An antibody facing this homeodomain-like domain-containing protein from Actinoplanes had to bind a surface crowded with charges of both signs, with small nonpolar patches between them and a loose tail alongside. Polar groups buried on such a surface must find partners to replace the water they lose.

Target sequence: MTTTRQRGSVPLMQRIRSARLPSPEERLAIRKRARVSREDIARELRAQGIAVTEGAVKWWEKPKAEGGVDPRPDKAILYRRLLEQLQAETAKTRTAQPSA

Starting Fv: VH: EVQLVESGPALVKPTQTLTLTCSFSGFSLSTFGYSLSWIRQPPGKALEWLALINSGLSHDYITYSSSLKTRLTISKDTSKSQVVLTMTNMDPVDTATYYCARDARLSATLDYAFQLWGRGTLVTVSS VL: QPVLTQPPSASGTPGQRVTISCSGSSSNIGRLGVSWYQQVPGTAPKLLIYGNSNRPSGVPDRFSGSKSATSASLAISGLQSEDEADYYCAAPDGNDDTRTVFGGGTKLTVL

Modelled complex:
């Protein structure tokens, strides 16, 4: 049971759970609140060294009942971190004050 | 105090590349919350959205009109508080007033809208 | 043809209530809030309604908006001569939430 993933204090299964993705609906909502396109998500993930297309992101946002899929674990970790960063940025942003 | 001003040529010839600049003041595009879009309107016709730019985490986030994306490039110059749109291979049907507009989330929910518009700049494409 | 369909014209007399429809689909009107813009000839559009039914500060309460799953409606009560303008609805493109589509516009004439 000695794997490189047990290096440090957190076992692999705990890291997978801690990197657990939001539901497909919440993935979509996070992106929409940030005013971010699927291509922008794909480009951010590619910049971190994983092969991702806009089409893959579309499937990740689709409910499982409609044929949606989750990213593989290595992509899932990076995708979750990106979604968390977007949530943090949109929480900092002042809501614009609308006026005529 | 918050303003957007479009500038660029009033006349371009067919096949030329159009370059438009939106100069803005009173807000920043360095963080989330404000996006800047280009929208055009041919004389007597409807508004048409062209492109959006926003600051992203590691690069600018950009979306183009699906029908025009091969002809459009949008970028920003934060040192000058400007957003630039280029449109290649201009044709007389591209004659329009071009607006820049600020697209911003106007509530804690997902209510985005173009709250602020520039005055627009008319671009005529003719030989 | 536009993804969002508006009647090309509408009319009313001062004091009347007028409605302008915006027909779309569940994939555009049903996803993000619909916005409405007023454009007086020769000027830039002005935001009138956002999030289906919210008025920005400075927009009179005689302007109201509503939405169903596939359509939106702008209502103008107490019609005034200065309401004569073009009116546009806007919503996200059904394929991508960062793209915006506009309706074809409605020319409102005040008789």
């Amino acid at each position: 049971m000695t794997t490189t993933r047990q290096r440090g204090s957190v076992p692999l299964m705990q890291r997978i759970r801690s990197a657990r993705l939001p539901s497909p609906e919440e993935r979509l909502a996070i992106r929409k609140r940030a005013r971010v396109s699927r291509e922008d998500i794909a480009r951010e993930l590619r910049a971190q060294g994983i092969a991702v297309t806009e089409g893959a992101v579309k499937w990740w946002e689709k409910p499982k009942a409609e044929g949606g899929v989750d990213p593989r674990p290595d992509k899932a970790i990076l995708y979750r971190r990106l979604l968390e960063q977007l949530q943090a940025e949109t929480a900092k942003t002042r809501t614009a004050q609308p006026s005529a | 105090e918050v303003q957007l001003v479009e500038s660029g040529p009033a006349l371009v010839k067919p096949t030329q590349t159009l370059t438009l600049t939106c100069s803005f003041s009173g807000f920043s595009l360095s963080t989330f919350g404000y996006s800047l879009s280009w929208i055009r309107q041919p004389p007597g016709k409807a508004l048409e959205w062209l492109a959006l730019i926003n600051s992203g985490l590691s690069h600018d986030y950009i979306t183009y009109s699906s029908s025009l994306k091969t002809r459009l490039t949008i970028s920003k110059d934060t040192s000058k508080s400007q957003v630039v749109l280029t449109m290649t291979n201009m044709d007389p049907v591209d004659t329009a007033t071009y607006y820049c507009a600020r697209d911003a989330r106007l509530s804690a929910t997902l209510d985005y809208a173009f709250q602020l518009w520039g005055r627009g700049t008319l671009v005529t494409v003719s030989s | 043809q536009p993804v969002l369909t508006q009647p090309p014209s509408a009319s009313g007399t001062p004091g009347q209530r007028v409605t302008i429809s915006c027909s779309g689909s569940s994939s555009n009107i049903g996803r993000l809030g619909v916005s409405w813009y007023q454009q007086v000839p020769g000027t830039a559009p002005k935001l009138l309604i956002y999030g289906n039914s919210n008025r920005p500060s400075g927009v009179p309460d005689r302007f109201s908006g509503s939405k169903s799953a596939t359509s939106a409606s702008l209502a103008i009560s107490g019609l005034q001569s200065e309401d004569e303008a073009d009116y546009y609805c806007a919503a996200p493109d059904g394929n991508d939430d960062t793209r915006t589509v506009f309706g074809g516009g409605t020319k409102l004439t005040v008789l």

All structures and outcomes here were computed, and none was tested in the laboratory. Numbering runs sequentially along each chain. Antibody residues are marked heavy or light, and unmarked residues belong to the target. Each variant was built on and compared with the incumbent, the best design up to that point.

The first variant, heavy L110I with light S57V, was predicted to be neutral and was not kept. In CDR-H3, isoleucine rested against K32 and R33 as leucine had. In CDR-L2, valine lost the backbone hydrogen bonds to P98 and A100, suggesting that this hold on the tail was dispensable.

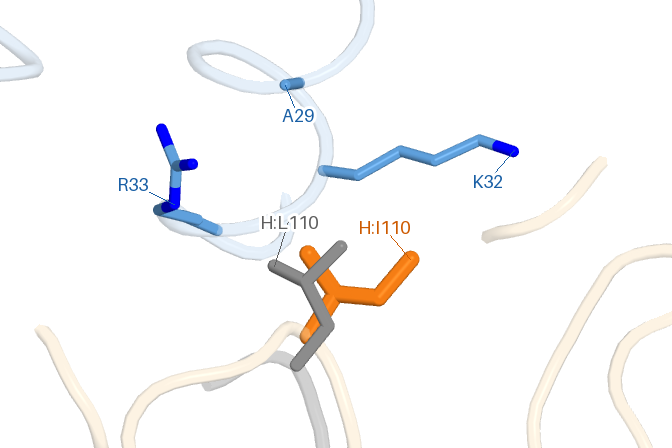
Heavy L110I near K32 and R33, with the old side chain gray, the new one orange and target residues blue. The close-ups each come from a single predicted structure, whose polar contacts are dashed; the text follows the consensus of the predictions, so the two can differ.

With heavy F32I/D103R/Q115D, the modelled interface deteriorated sharply, and no reliable binding mode emerged. The CDR-H1 phenylalanine had covered A34, L86 and E89, while the glutamine had bonded to the Q97 backbone. Heavy D103 in CDR-H3 had formed a salt bridge with R35, so charge reversal was a plausible, though unisolated, cause.

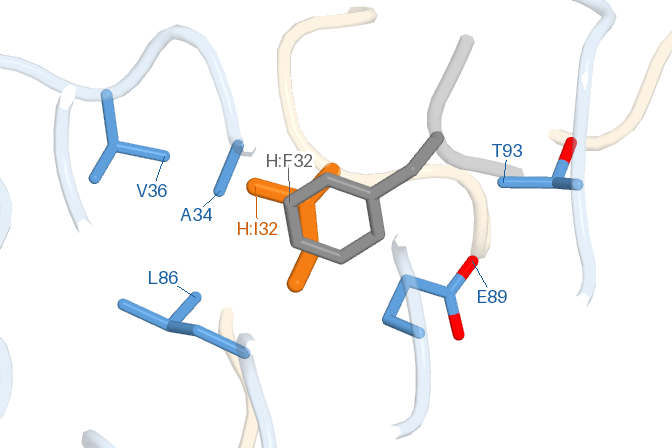
Heavy F32I near A34, L86 and E89.

Heavy R105Q raised predicted affinity and became the incumbent. The CDR-H3 arginine had bonded to the backbone of T90 and A96, whereas glutamine only grazed R33, A34 and R35. Heavy N54 and heavy A104 gained hydrogen bonds to R35. Removing a positive charge may have helped the loop settle beside this basic stretch.

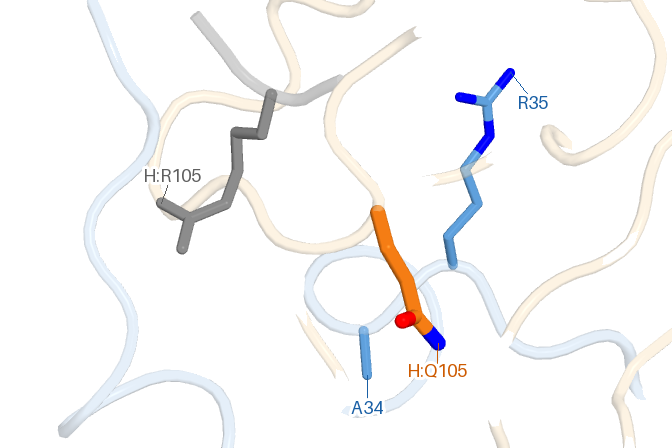
Heavy R105Q near A34 and R35, with the old binder laid onto the new pose.

Heavy Y61F with light Y50I/N95F was far inferior by the score. In CDR-H2, phenylalanine still lay against V36, D40 and E44 but could not hydrogen-bond to E44. The light framework isoleucine lost touch with P98, and light position 95 remained peripheral. The antibody moved, giving up further bonds to R35 and E44.

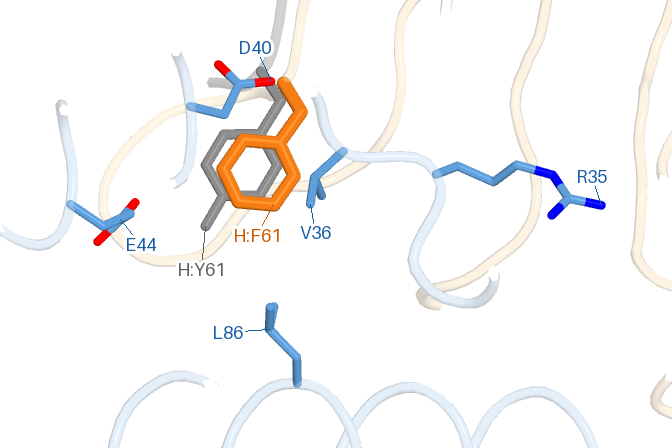
Heavy Y61F near V36, D40 and E44.

Heavy F32I/D103R/Y112R was predicted to be strongly deleterious, leaving the complex without a credible arrangement. Heavy Y112 had lain against R35 and bonded to the backbone of K32 and R33. Two new arginines, one replacing the salt-bridge partner of R35, probably met repulsion there, although the isoleucine near L86 may also have contributed.

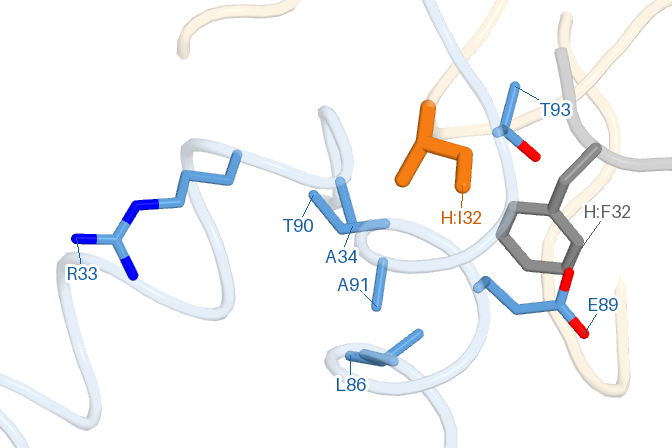
Heavy F32I near L86 and E89, with the variant laid onto the earlier design's pose.

Heavy Y61F alone gave much lower predicted affinity. The ring kept its neighbours and even reached L86, but the hydrogen bond to E44 disappeared, as did the contact of heavy H59 with E44. Since only a hydroxyl had been removed, the likely lesson was that this carboxylate needed a donor beside it.

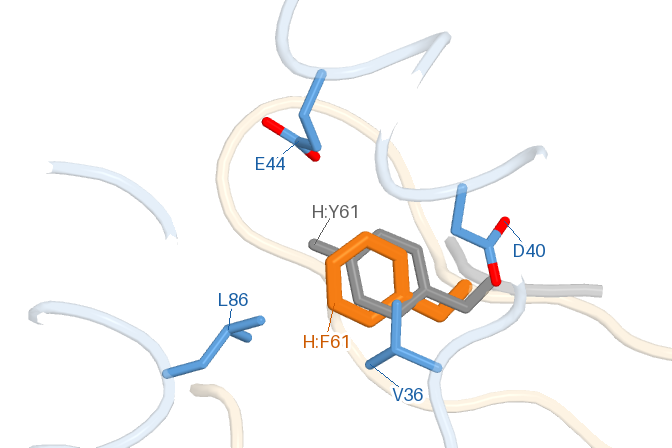
Heavy Y61F among V36, D40, E44 and L86.

The modelled interface improved with heavy F32L/S107A/Y112P, which became the incumbent. Leucine kept the contacts with L86 and E89 and added T90. In CDR-H3, alanine exchanged a backbone bond with R33 for contact with T90 and R94, while proline stayed against R35 without the tyrosine's hydrogen bonds. Proline may have stiffened the loop favorably, but no change could be credited individually.

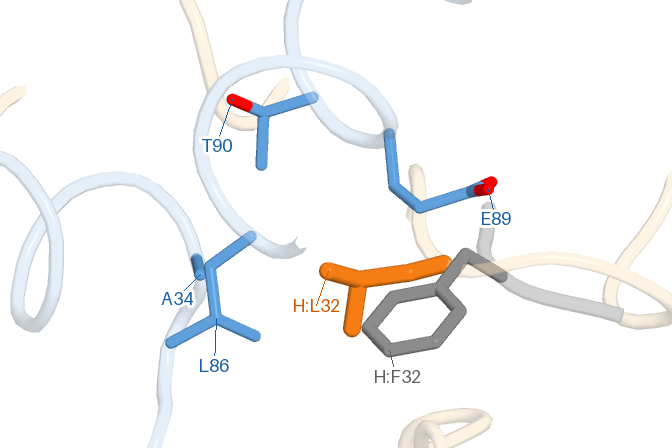
Heavy F32L near L86, E89 and T90.

Heavy L52H/A107N was superior by the score and was carried forward in turn. In CDR-H2, histidine was as marginal to R35 as leucine had been. Asparagine retained T90 and restored the backbone-to-backbone bond with R33, a possible source of the gain, though the changes were not tested apart.

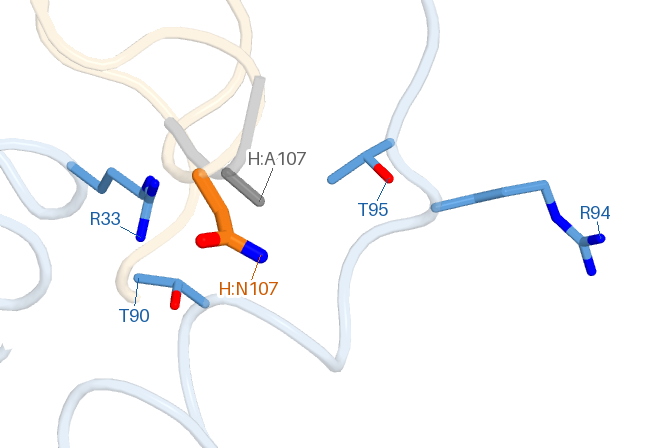
Heavy A107N near R33, T90 and R94.

Predicted affinity fell steeply with heavy L57V/L106N/D111S. The shorter CDR-H2 valine kept its backbone bond to E44 but traded L86 and E89 for L82. In CDR-H3, asparagine abandoned the leucine's site against A34, R35 and T90 to bond with the A96 backbone, and serine forfeited a salt bridge with K32. Both nonpolar fit and charge pairing had apparently suffered.

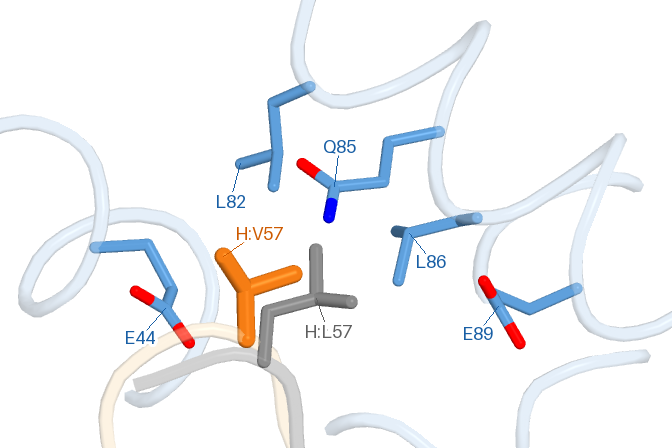
Heavy L57V near E44, L82, Q85 and L86.

For heavy S58Y/D103Y/L106N, the prediction was strongly unfavorable, and the antibody could not be placed with confidence. The changes removed a small CDR-H2 donor to E44, the acid paired with R35 and the leucine beside A34. Any of these losses might have been responsible.

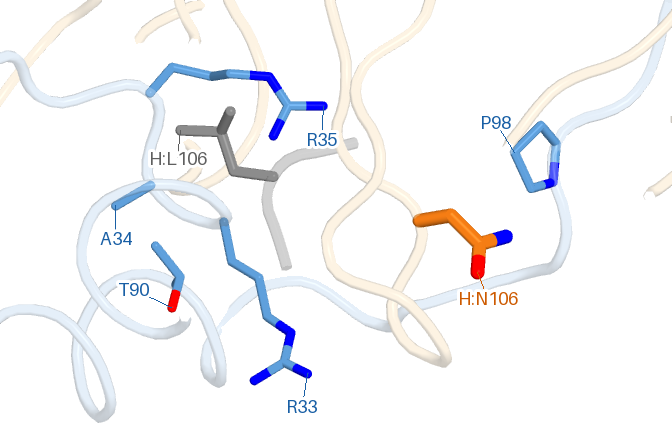
Heavy L106N near A34, R35 and T90, with the variant laid onto the earlier design's pose.

Heavy L32S with light Y50R/S57T scored far below the incumbent. Serine only brushed E89, which leucine had covered, and neither new light residue held the tail around P98. The antibody changed position, and heavy L57 and heavy L106 lost L86 and A34 respectively, suggesting a wider loosening of nonpolar contact.

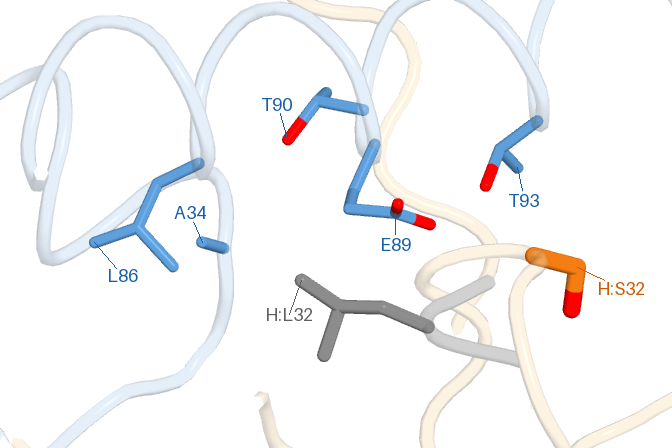
Heavy L32S near L86, E89 and T93.

Heavy S58A/D103S made the modelled interface much poorer, with no dependable docking. Alanine lacked the hydroxyl that had bonded to E44, and serine lacked the charge that had paired with R35. Neither added bulk, so lost polar partners were a likelier explanation than crowding.

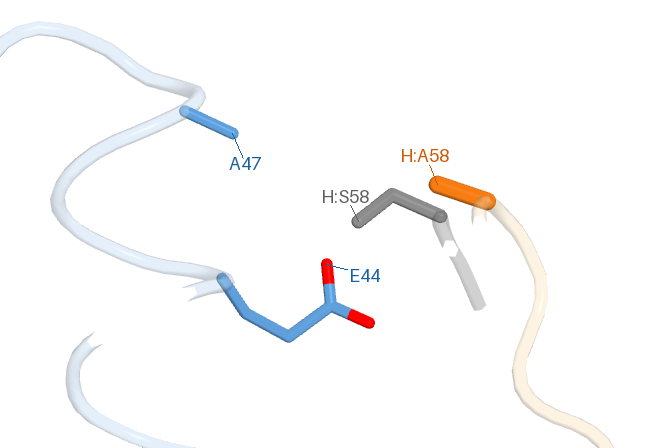
Heavy S58A near E44 and A47, with the variant laid onto the earlier design's pose.

Heavy Y61L/Q105E was also predicted to be highly deleterious. Leucine retained V36 and D40 but lost E44, as did heavy L57 and heavy H59. The glutamine, which by now bonded to T93 and the T95 backbone, gave way to a glutamate that scarcely reached T93. The loss at E44 agreed with the earlier phenylalanine result, though glutamate may have shared the cost.

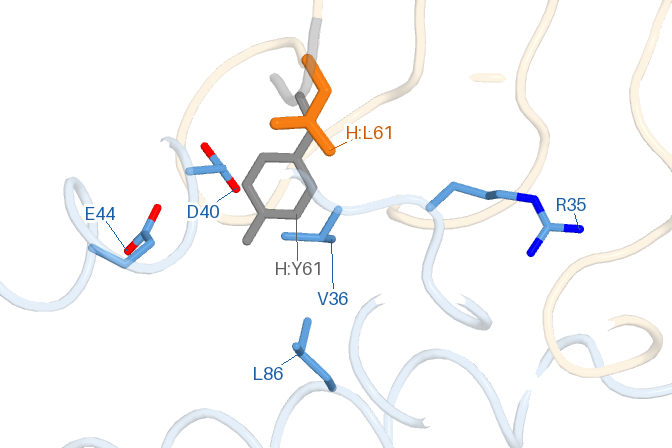
Heavy Y61L near V36, D40 and E44.

Heavy L106I with light T98D lowered predicted affinity greatly. In a displaced complex, isoleucine lay against R94 and P98 instead of A34, R35 and T90. The CDR-L3 aspartate gained a salt bridge with K32 but surrendered the threonine's contacts with R35 and V36. The new ion pair apparently could not offset a disturbed fit around R35.

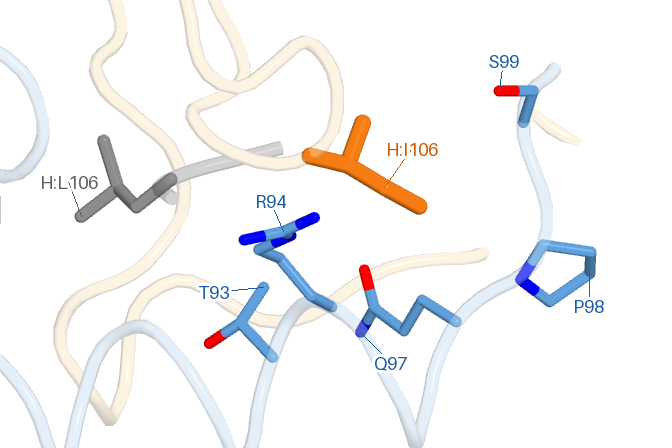
Heavy L106I near R94 and P98, with the old binder laid onto the new pose.

Light Y50V left the score essentially level, and the incumbent stayed. Valine no longer reached P98, so the tyrosine's contact there seemed to contribute little. The heavy losses in earlier variants that altered this position therefore need not have come from removing the ring.

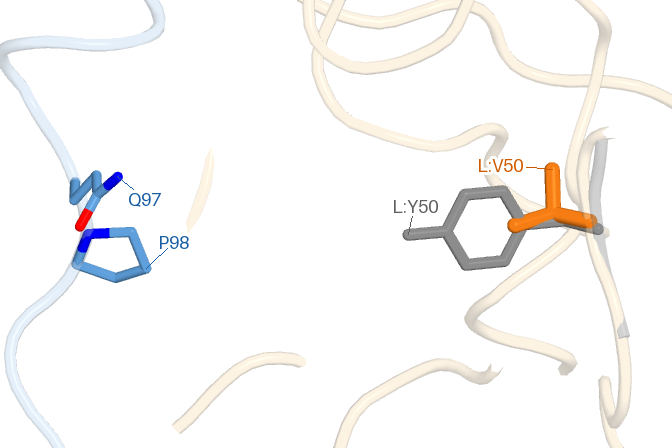
Light Y50V near Q97 and P98.

Heavy G33K/Y61G/D111N was inferior by the score. The CDR-H1 lysine gained contact with T93, but glycine lost V36 and E44, asparagine lost the K32 salt bridge, and the antibody reoriented. The contacts did not explain why this variant suffered less than heavy Y61F alone.

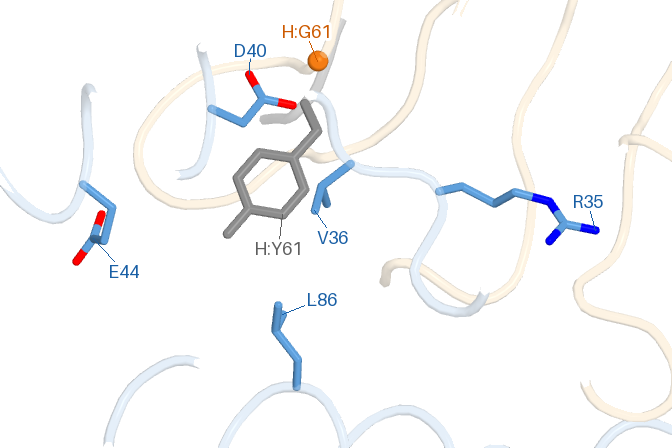
Heavy Y61G near V36, D40 and E44.

With heavy T109F, the modelled interface deteriorated. This CDR-H3 threonine had bonded to R35 through both side chain and backbone while touching P98. Phenylalanine made no lasting contact, and the bond between heavy N107 and R33 also went. A small hydroxyl-bearing residue seemed to suit this turn better than a bulky ring.

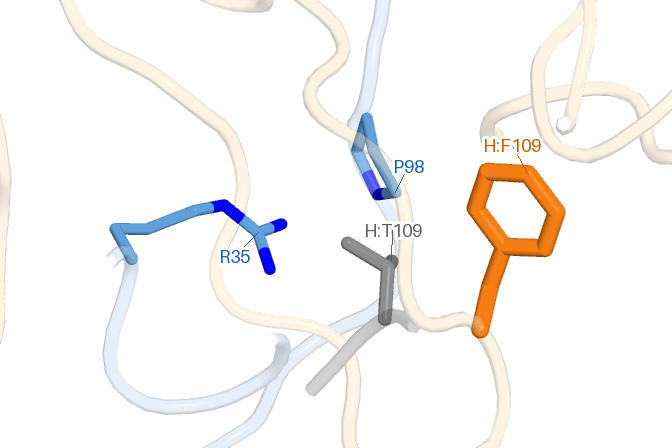
Heavy T109F near R35 and P98.

The best design thus carried heavy F32L/L52H/R105Q/S107N/Y112P and an unchanged light chain. It was far superior to the start by the score, and its interface was predicted with confidence.

Final Fv: VH: EVQLVESGPALVKPTQTLTLTCSFSGFSLSTLGYSLSWIRQPPGKALEWLAHINSGLSHDYITYSSSLKTRLTISKDTSKSQVVLTMTNMDPVDTATYYCARDAQLNATLDPAFQLWGRGTLVTVSS VL: QPVLTQPPSASGTPGQRVTISCSGSSSNIGRLGVSWYQQVPGTAPKLLIYGNSNRPSGVPDRFSGSKSATSASLAISGLQSEDEADYYCAAPDGNDDTRTVFGGGTKLTVL

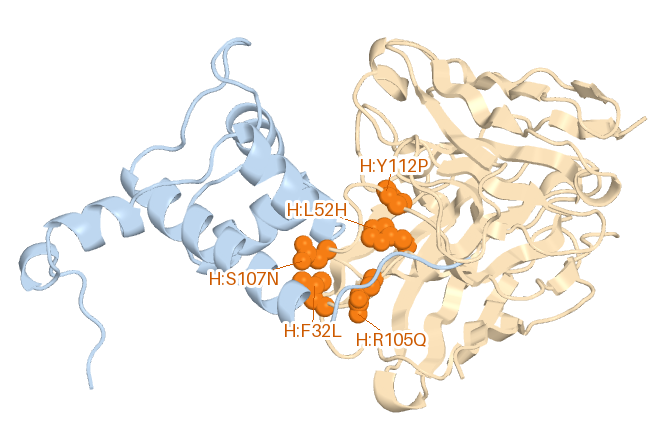
The final complex, with the target pale blue, the binder pale orange and side chains differing from the start as orange spheres.

The predictions favored a binder anchored on E44 and R35. At E44, that meant tyrosine at heavy 61, whose hydroxyl had the most direct support, backed by serine at heavy 58. At R35, it meant a small donor at heavy 109 and aspartate at heavy 103; every variant replacing that acid lost a reliable binding mode, though always alongside other changes. Neutral glutamine was preferred to arginine at heavy 105. Combined changes also pointed to aspartate at heavy 111 for K32, and to leucines at heavy 32, 57 and 106 for the surface spanning A34, L86, E89 and T90. Light-chain contacts with the tail appeared more expendable. The predictions argued against depriving E44 of donors, adding positive charge near R35, placing a bulky ring at heavy 109, or making those leucines polar or beta-branched.